# Fitting a nanobody to an actinomycete monooxygenase

How does a binder cover greasy side chains without stranding the charged ones beside them? That is the problem at this site on an antibiotic biosynthesis monooxygenase from Actinomycetes. Its helices, strands and loops mix hydrophobic groups with acids, which are costly to pull out of water unless they find a polar partner.

The target sequence: MVYAYIQDVPIGEELYSRIIEGLGPQPLEGSLLHLCVRRDDGGLRYIDVWESEAHCARAFEERIHPAVDAAFAGARPGEPTIQHLDVVHAMGSLLVEKDS

The starting nanobody: EVQLVESGGGVVQPGGSLRLSCAASGFTERNYVDSWVRQAPGKGPEWVSSIYQGGSYILYADSVKGRFTISRDNSKNTLYLQMNSLRPEDTALYYCARDDAYTAPYRGGDGFAHSSQGTLVTVSS

Computed backbone of the complex, before any changes:
């Protein structure tokens, strides 16, 4: 069963780009889909699908949180929100990174 | 019911050591960050240290680096803080907290989703 959520983050595209640069070109193991979309209020929304919660947890611990820390340089822009998704079916040819 | 229960506080002389424990129960999430936070009398909360569930990403406040060691035992679902070379300014109410890993990278370590009640550490001069 895939592990999926929607996460709204209170950051703009410039800070997002620094996070992505810090992650580098190596795919996050177990990431099947990552969309970063604009919100009407100027923030960003992630739509993420992972092979499992364990893959997601390892990626956050090993790669994502360190990259965010480096990009923020001690600043904290605010609290995100998260909505976990109860997935009943998943399919699609875009379940790999295409824009790195 | 989710619970974080800490223990190990007490009175200790300057230069002494204490080990705090925090037992977690009732949690079902697997993607989380555990932290120790302290609050001295009349002051706001001060983040001390954090550790991810997997144990590979650990952070310390500058004020405790080299003296405090955070660790966890996943078989006991227990978080530890080994405090060495204690100073009078370490006197505070210490509590443990758990936050989801989706929030932790964006927040400065306060306003946690779950926290314990706290255990008093007094370093008497």
């Amino acid at each position: 069963m895939v592990y999926a959520y929607i996460q709204d983050v209170p950051i703009g595209e410039e800070l997002y780009s620094r996070i992505i640069e810090g992650l580098g070109p190596q795919p996050l193991e177990g990431s099947l889909l990552h969309l970063c979309v604009r919100r009407d209020d100027g923030g960003l929304r992630y739509i993420d699908v992972w092979e499992s919660e364990a893959h997601c947890a390892r990626a956050f611990e090993e790669r994502i949180h360190p990259a965010v820390d480096a990009a923020f340089a001690g600043a904290r822009p605010g609290e995100p929100t998260i909505q976990h998704l109860d997935v009943v079916h998943a399919m699609g040819s875009l379940l790999v990174e295409k824009d790195s | 019911e989710v619970q974080l229960v800490e223990s190990g506080g007490g009175v200790v002389q300057p230069g002494g050591s204490l080990r705090l424990s925090c037992a977690a129960s009732g949690f079902t999430e697997r993607n989380y960050v555990d932290s120790w936070v302290r609050q001295a009398p009349g002051k706001g909360p001060e983040w001390v240290s954090s550790i991810y569930q997997g144990g590979s990403y650990i952070l310390y406040a500058d004020s405790v680096k080299g003296r405090f060691t955070i660790s966890r035992d996943n078989s006991k679902n227990t978080l530890y803080l080994q405090m060495n070379s204690l100073r009078p300014e370490d006197t505070a109410l210490y509590y443990c907290a758990r936050d989801d890993a989706y929030t932790a990278p964006y927040r400065g370590g306060d306003g946690f989703a779950h926290s314990s009640q706290g255990t008093l550490v007094t370093v008497s001069s």

Every structure and outcome here is a computed prediction, plausible but untested by experiment. Numbering runs sequentially along each chain, with no antibody scheme. Each round makes replacements in the parent sequence, meaning the best design so far.

## Round 1: N31F/Q53T

The way I see it, N31F/Q53T is a predicted loss for binding. In the parent, N31 in the first binding loop (CDR1) rests against target A57, while Q53 in CDR2 only grazes target E61. The variant has no reliable modelled pose, so the cause stays open.

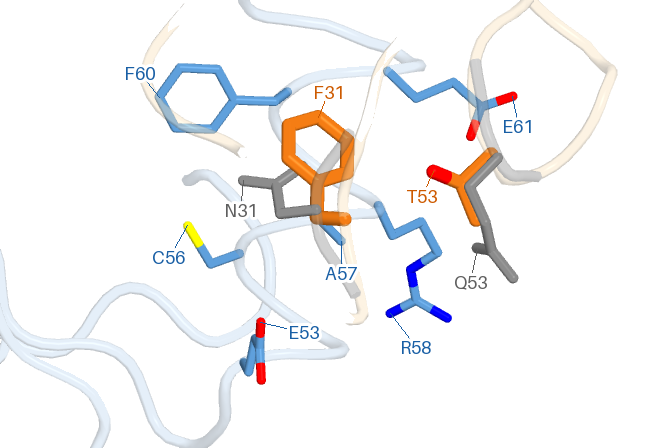
N31F/Q53T laid onto the parent's pose near target E53, A57 and E61, with old side chains gray, new ones orange and target residues blue. Only one of the repeated predictions is pictured each time, with dashes for its possible hydrogen bonds; the text follows the consensus of the predictions, so the two can differ.

## Round 2: T103V

Honestly, the T103V mutant looks like a step backward in predicted binding. T103, in CDR3, just brushes target P80, and valine swaps its hydroxyl for a methyl. The variant cannot be placed with confidence, and so faint a contact doesn't explain the drop.

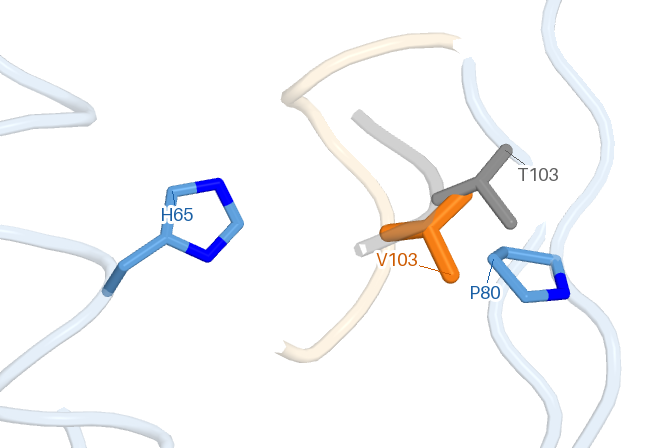
T103V beside target H65 and P80.

## Round 3: Y106Q/R107E

The predicted binding outcome for Y106Q/R107E, compared with the parent sequence, is a loss. In CDR3, Y106 lies against target V9, F72 and P80, and R107 forms a salt bridge with target E79. The new pose is uncertain, but removing a ring and facing an acid with another acid could each hurt.

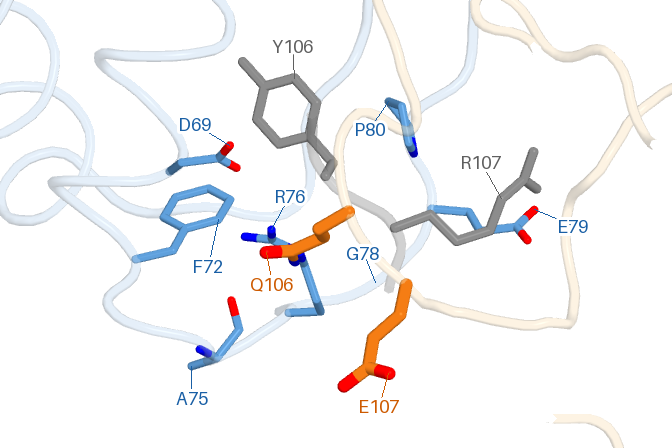
Y106Q/R107E laid onto the parent's pose near target F72, R76, E79 and P80.

## Round 4: A101R

As I see it, A101R is a loss for modelled binding. The small CDR3 alanine touches target F60. Arginine may bring unwelcome charge to that ring, though without a trustworthy pose this is a guess.

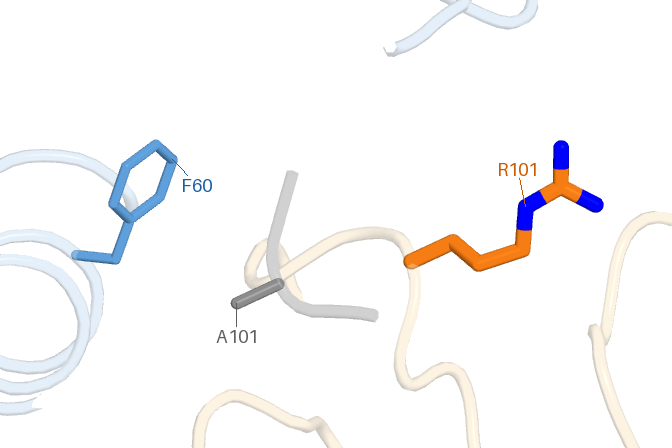
A101R laid onto the parent's pose beside target F60.

## Round 5: A101F/Y102L

Honestly, the A101F/Y102L mutant looks like a large improvement in predicted binding. Where alanine reaches only target F60, F101 also covers target Y3, E53, C56 and A57. L102 gives up the tyrosine's contacts with target Y3, C56 and H84, but keeps Y5, F60, I82 and a backbone hydrogen bond to Q7.

Broader burial of the target helix plausibly outweighs those losses, although neither replacement is tested alone. Both carry forward.

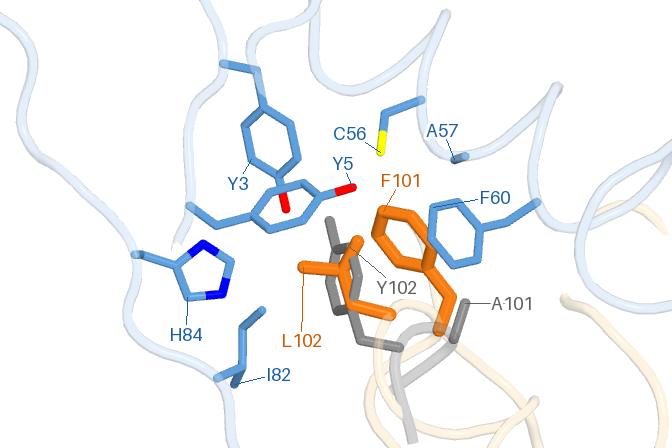
A101F/Y102L among target Y3, Y5, C56, A57, F60 and I82.

## Round 6: F101I/G111P

Against the new parent sequence, the computed binding outcome for F101I/G111P is a loss. I101 holds on to target A57 and F60 but no longer reaches Y3, E53 or C56, suggesting that size matters as well as greasiness. Binder position 111 makes no lasting contact either way, though proline could strain CDR3.

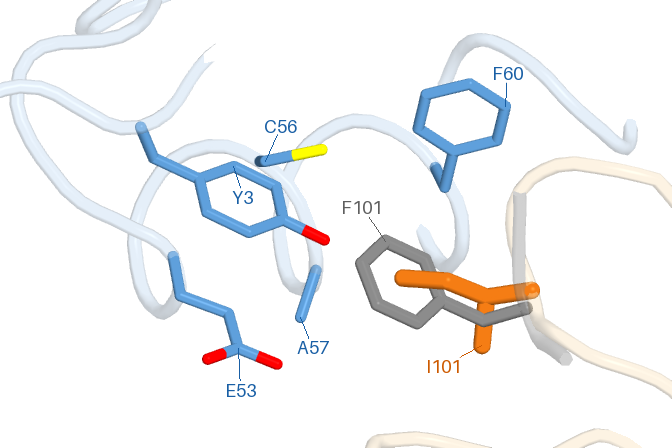
F101I with target Y3, E53, C56, A57 and F60.

## Round 7: N31Y

The way I see it, N31Y is a predicted gain for binding. Asparagine hydrogen-bonds to target E53 and touches A57. Tyrosine drops that bond and lies across target E53, A54 and A57, where the small alanines probably leave room for a flat ring. N31Y joins the parent sequence.

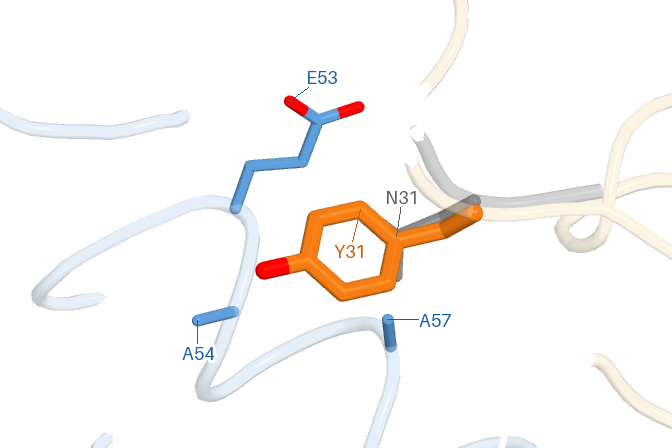
N31Y with target E53, A54 and A57.

## Round 8: G54S/F101P

Frankly, the G54S/F101P mutant looks like a big step backward in modelled binding. In CDR2, S54 still hydrogen-bonds to target E61, though binder G55 loses its own bond there. P101 abandons the packing along target E53, C56 and A57 and merely skims F60 and H65. Uncovering that helix is a likely cost, with the serine's share unknown.

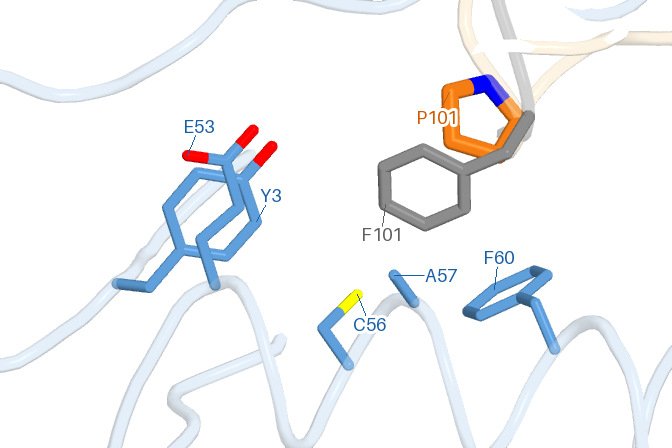
F101P with target Y3, E53, C56, A57 and F60.

## Round 9: G55K/G108S

The expected binding outcome for G55K/G108S, relative to the parent sequence, is a gain. K55 keeps glycine's backbone hydrogen bond to target E61, while binder G54 loses its bond. In CDR3, where G108 has no stable partner, S108 leans on target R76 and hydrogen-bonds to E79.

A small hydroxyl seems well suited to this charged loop, but the credit belongs to the pair. Both replacements carry forward.

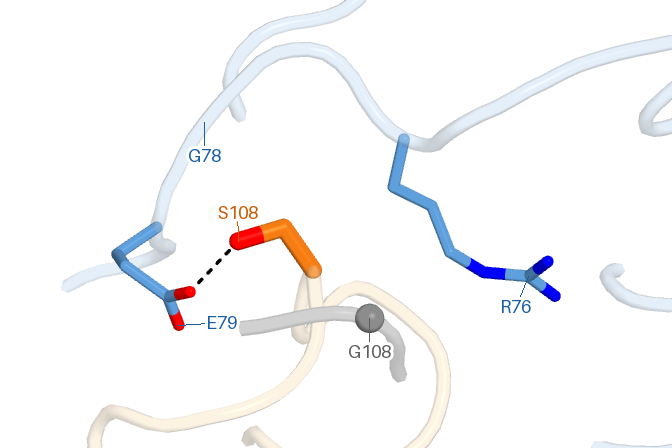
G108S near target R76, G78 and E79, with the old binder laid onto the new pose.

## Round 10: Y106A/S108R

To my eye, Y106A/S108R is a large predicted loss for binding. In this parent, Y106 nestles among target V9, I11, Y46, V68 and P80 and hydrogen-bonds to Y46. Alanine hardly reaches even target R76. R108 loses serine's hold on target R76 and E79, and the whole pose shifts, perhaps because neighbouring anchors go together.

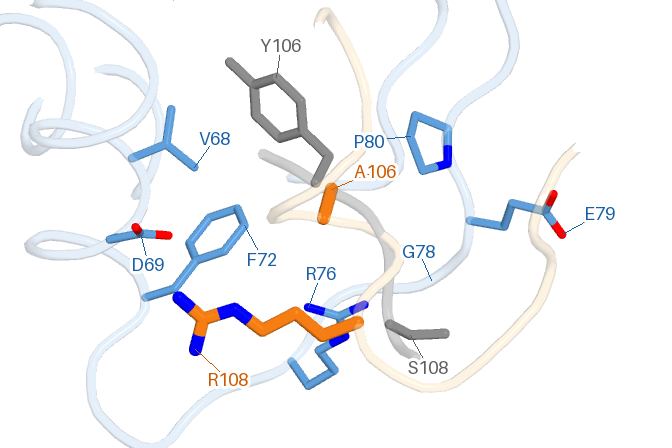
Y106A/S108R near target V68, R76, E79 and P80.

## Round 11: Y31S/Y52T

Honestly, the Y31S/Y52T mutant looks like a major step backward in computed binding. S31 only grazes target E53 and A57, which the ring covers. In CDR2, Y52 lies against target F60, E61 and H65 and hydrogen-bonds to H65, whereas T52 engages just E61. Its new hydrogen bond there apparently cannot repay the lost aromatic surface.

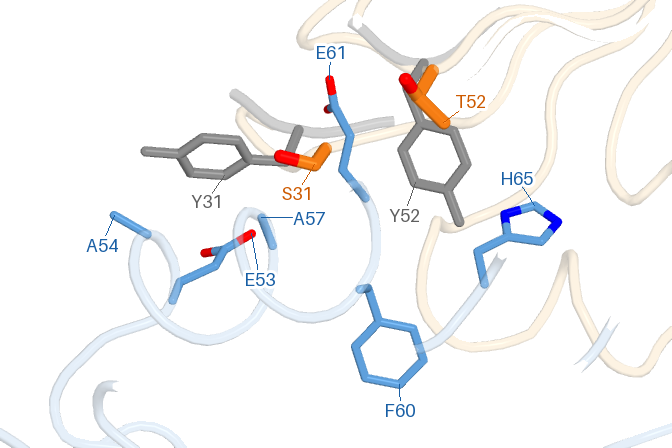
Y31S/Y52T along target E53, A54, A57, F60, E61 and H65.

## Round 12: Y52N/Y57F

With the parent sequence as the reference, the predicted binding outcome for Y52N/Y57F is a heavy loss. N52 trades the ring's contacts for a hydrogen bond to target E61. Also in CDR2, F57 stays against target H65 and P66 but lacks tyrosine's bonds to D69 and E61. Binder K55 and S56 lose their backbone bonds to target E61 too, suggesting a poorly seated loop.

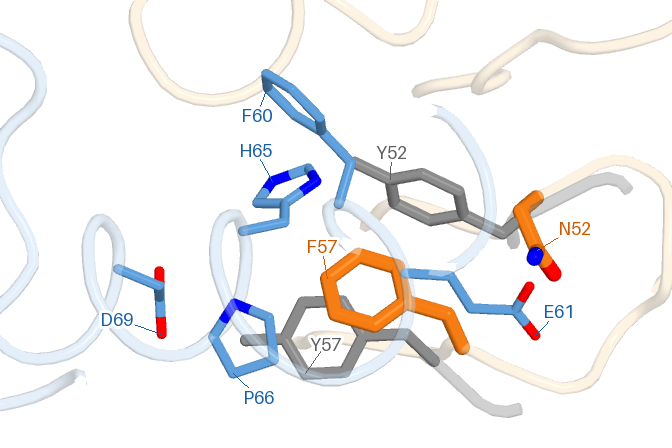
Y52N/Y57F with target F60, E61, H65, P66 and D69.

## Round 13: L102F/Y106L

The way I see it, L102F/Y106L is a large loss for modelled binding. F102 adds target Y3, C56 and H84 to leucine's packing, and its backbone bond moves from target Q7 to H65. L106 leaves the tyrosine's hydrophobic patch and scarcely meets target D69. I suspect the vacated patch, though extra bulk at binder position 102 may also hurt.

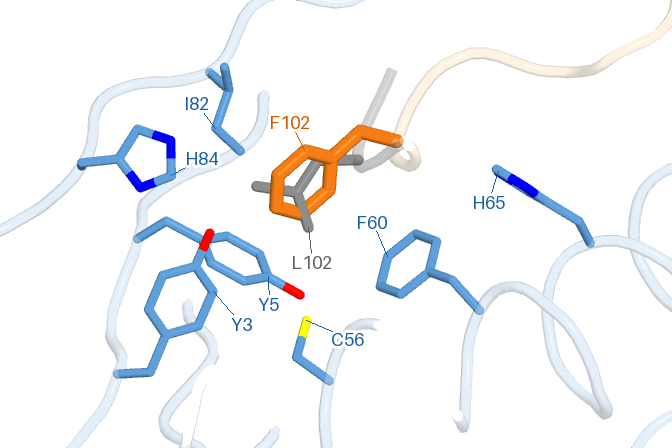
L102F among target Y3, Y5, C56, F60, H65, I82 and H84.

## Round 14: G54I/Y57D

Honestly, the G54I/Y57D mutant looks like a long step backward in predicted binding. I54 reaches target A57 and R58, which glycine does not, and binder K55 gains a salt bridge to target E62. But D57 loses tyrosine's contacts with target H65, P66 and D69 and puts a negative charge beside E61. Repulsion and lost packing probably swamp the additions.

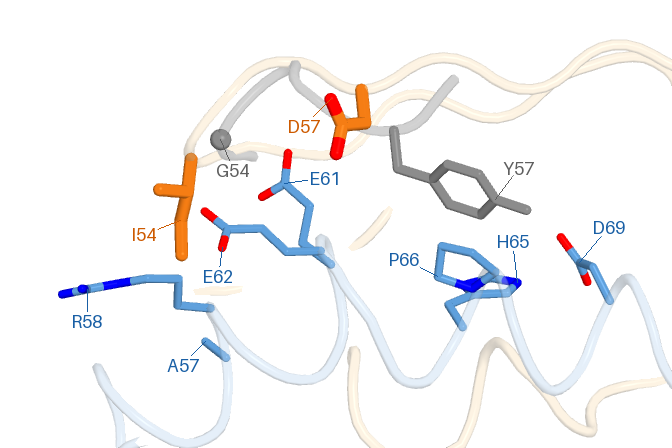
G54I/Y57D near target A57, R58, E61, H65, P66 and D69.

## Round 15: Y31F

The computed binding outcome for Y31F, set against the parent sequence, is a wash. Phenylalanine covers target E53, A54 and A57 just as tyrosine does, so the hydroxyl appears dispensable. This casts suspicion on Q53T in round 1, although that parent differs. Y31 stays.

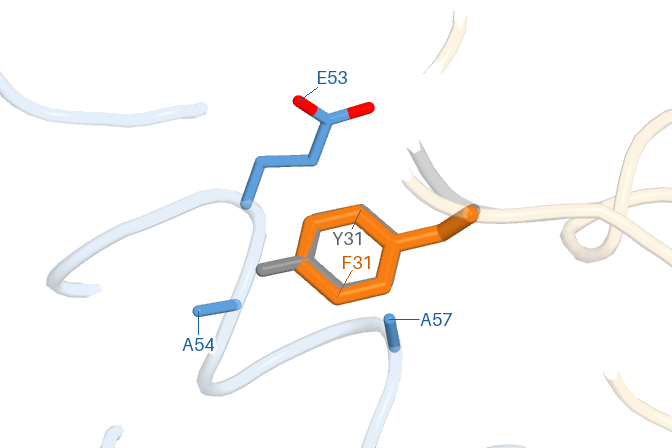
Y31F with target E53, A54 and A57.

## Round 16: Y57S/L59H

As I see it, Y57S/L59H is a predicted loss for binding. S57 still engages target E61 but lets go of H65, P66 and D69. Just past CDR2, H59 presses on target H65 and hydrogen-bonds to D69, which leucine only brushes. Histidine may stand in for part of the missing tyrosine.

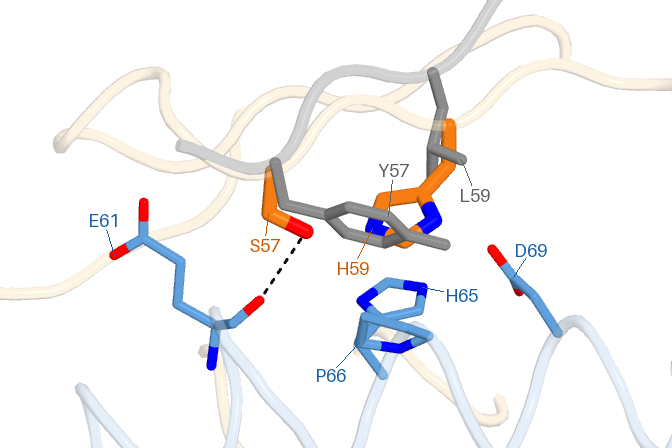
Y57S/L59H with target E61, H65, P66 and D69.

## Round 17: Y31K

Frankly, the Y31K mutant looks like a big step backward in expected binding. Lysine touches target E53 and A57, loses A54 and forms no salt bridge with E53. A flexible chain is probably a poor substitute for a flat ring, though this modest change in contacts doesn't fully explain so large a drop.

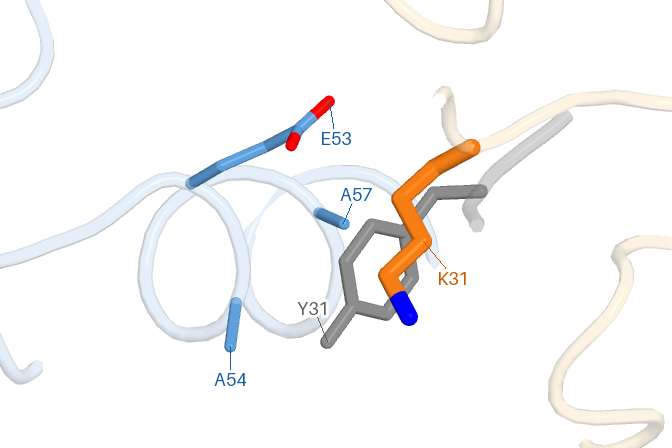
Y31K with target E53, A54 and A57.

## The top-ranked design: N31Y/G55K/A101F/Y102L/G108S

The round 9 variant ranks highest in the series, with a confidently modelled interface and far better predicted binding than the start.

Its sequence: EVQLVESGGGVVQPGGSLRLSCAASGFTERYYVDSWVRQAPGKGPEWVSSIYQGKSYILYADSVKGRFTISRDNSKNTLYLQMNSLRPEDTALYYCARDDFLTAPYRSGDGFAHSSQGTLVTVSS

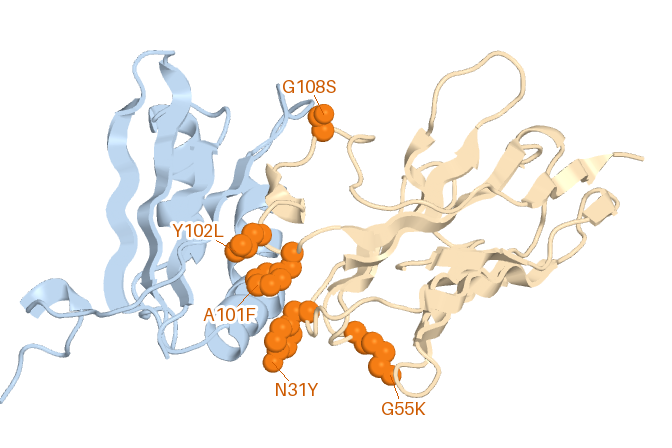
The whole final complex, with the target pale blue, the binder pale orange and side chains that differ from the start as orange spheres.

## What this target wants

The predictions favor aromatic rings along the target's helical surface. At binder position 31, tyrosine or phenylalanine covers target E53, A54 and A57. Phenylalanine at 101, paired with leucine at 102, spans the region around target F60 and the adjoining strands.

They also favor keeping binder Y52 and Y57 against target E61 and H65, and binder Y106 in the patch around target V9, Y46 and V68. These tyrosines combine packing with hydrogen bonding, though the evidence for each comes from paired replacements. The target's acids get polar partners: the binder's CDR2 backbone and S56 meet target E61, while binder R107 and S108 meet target E79.

The predictions argue against shrinking those rings, putting lysine at binder position 31 or arginine at 101, and replacing T103 with valine. Variants with proline at 101, or an acid at 57 or 107, also fare worse, though each carries another replacement. Overall, the favored binder lays broad, flat side chains on the greasy surface and keeps hydrogen-bond donors on the acids.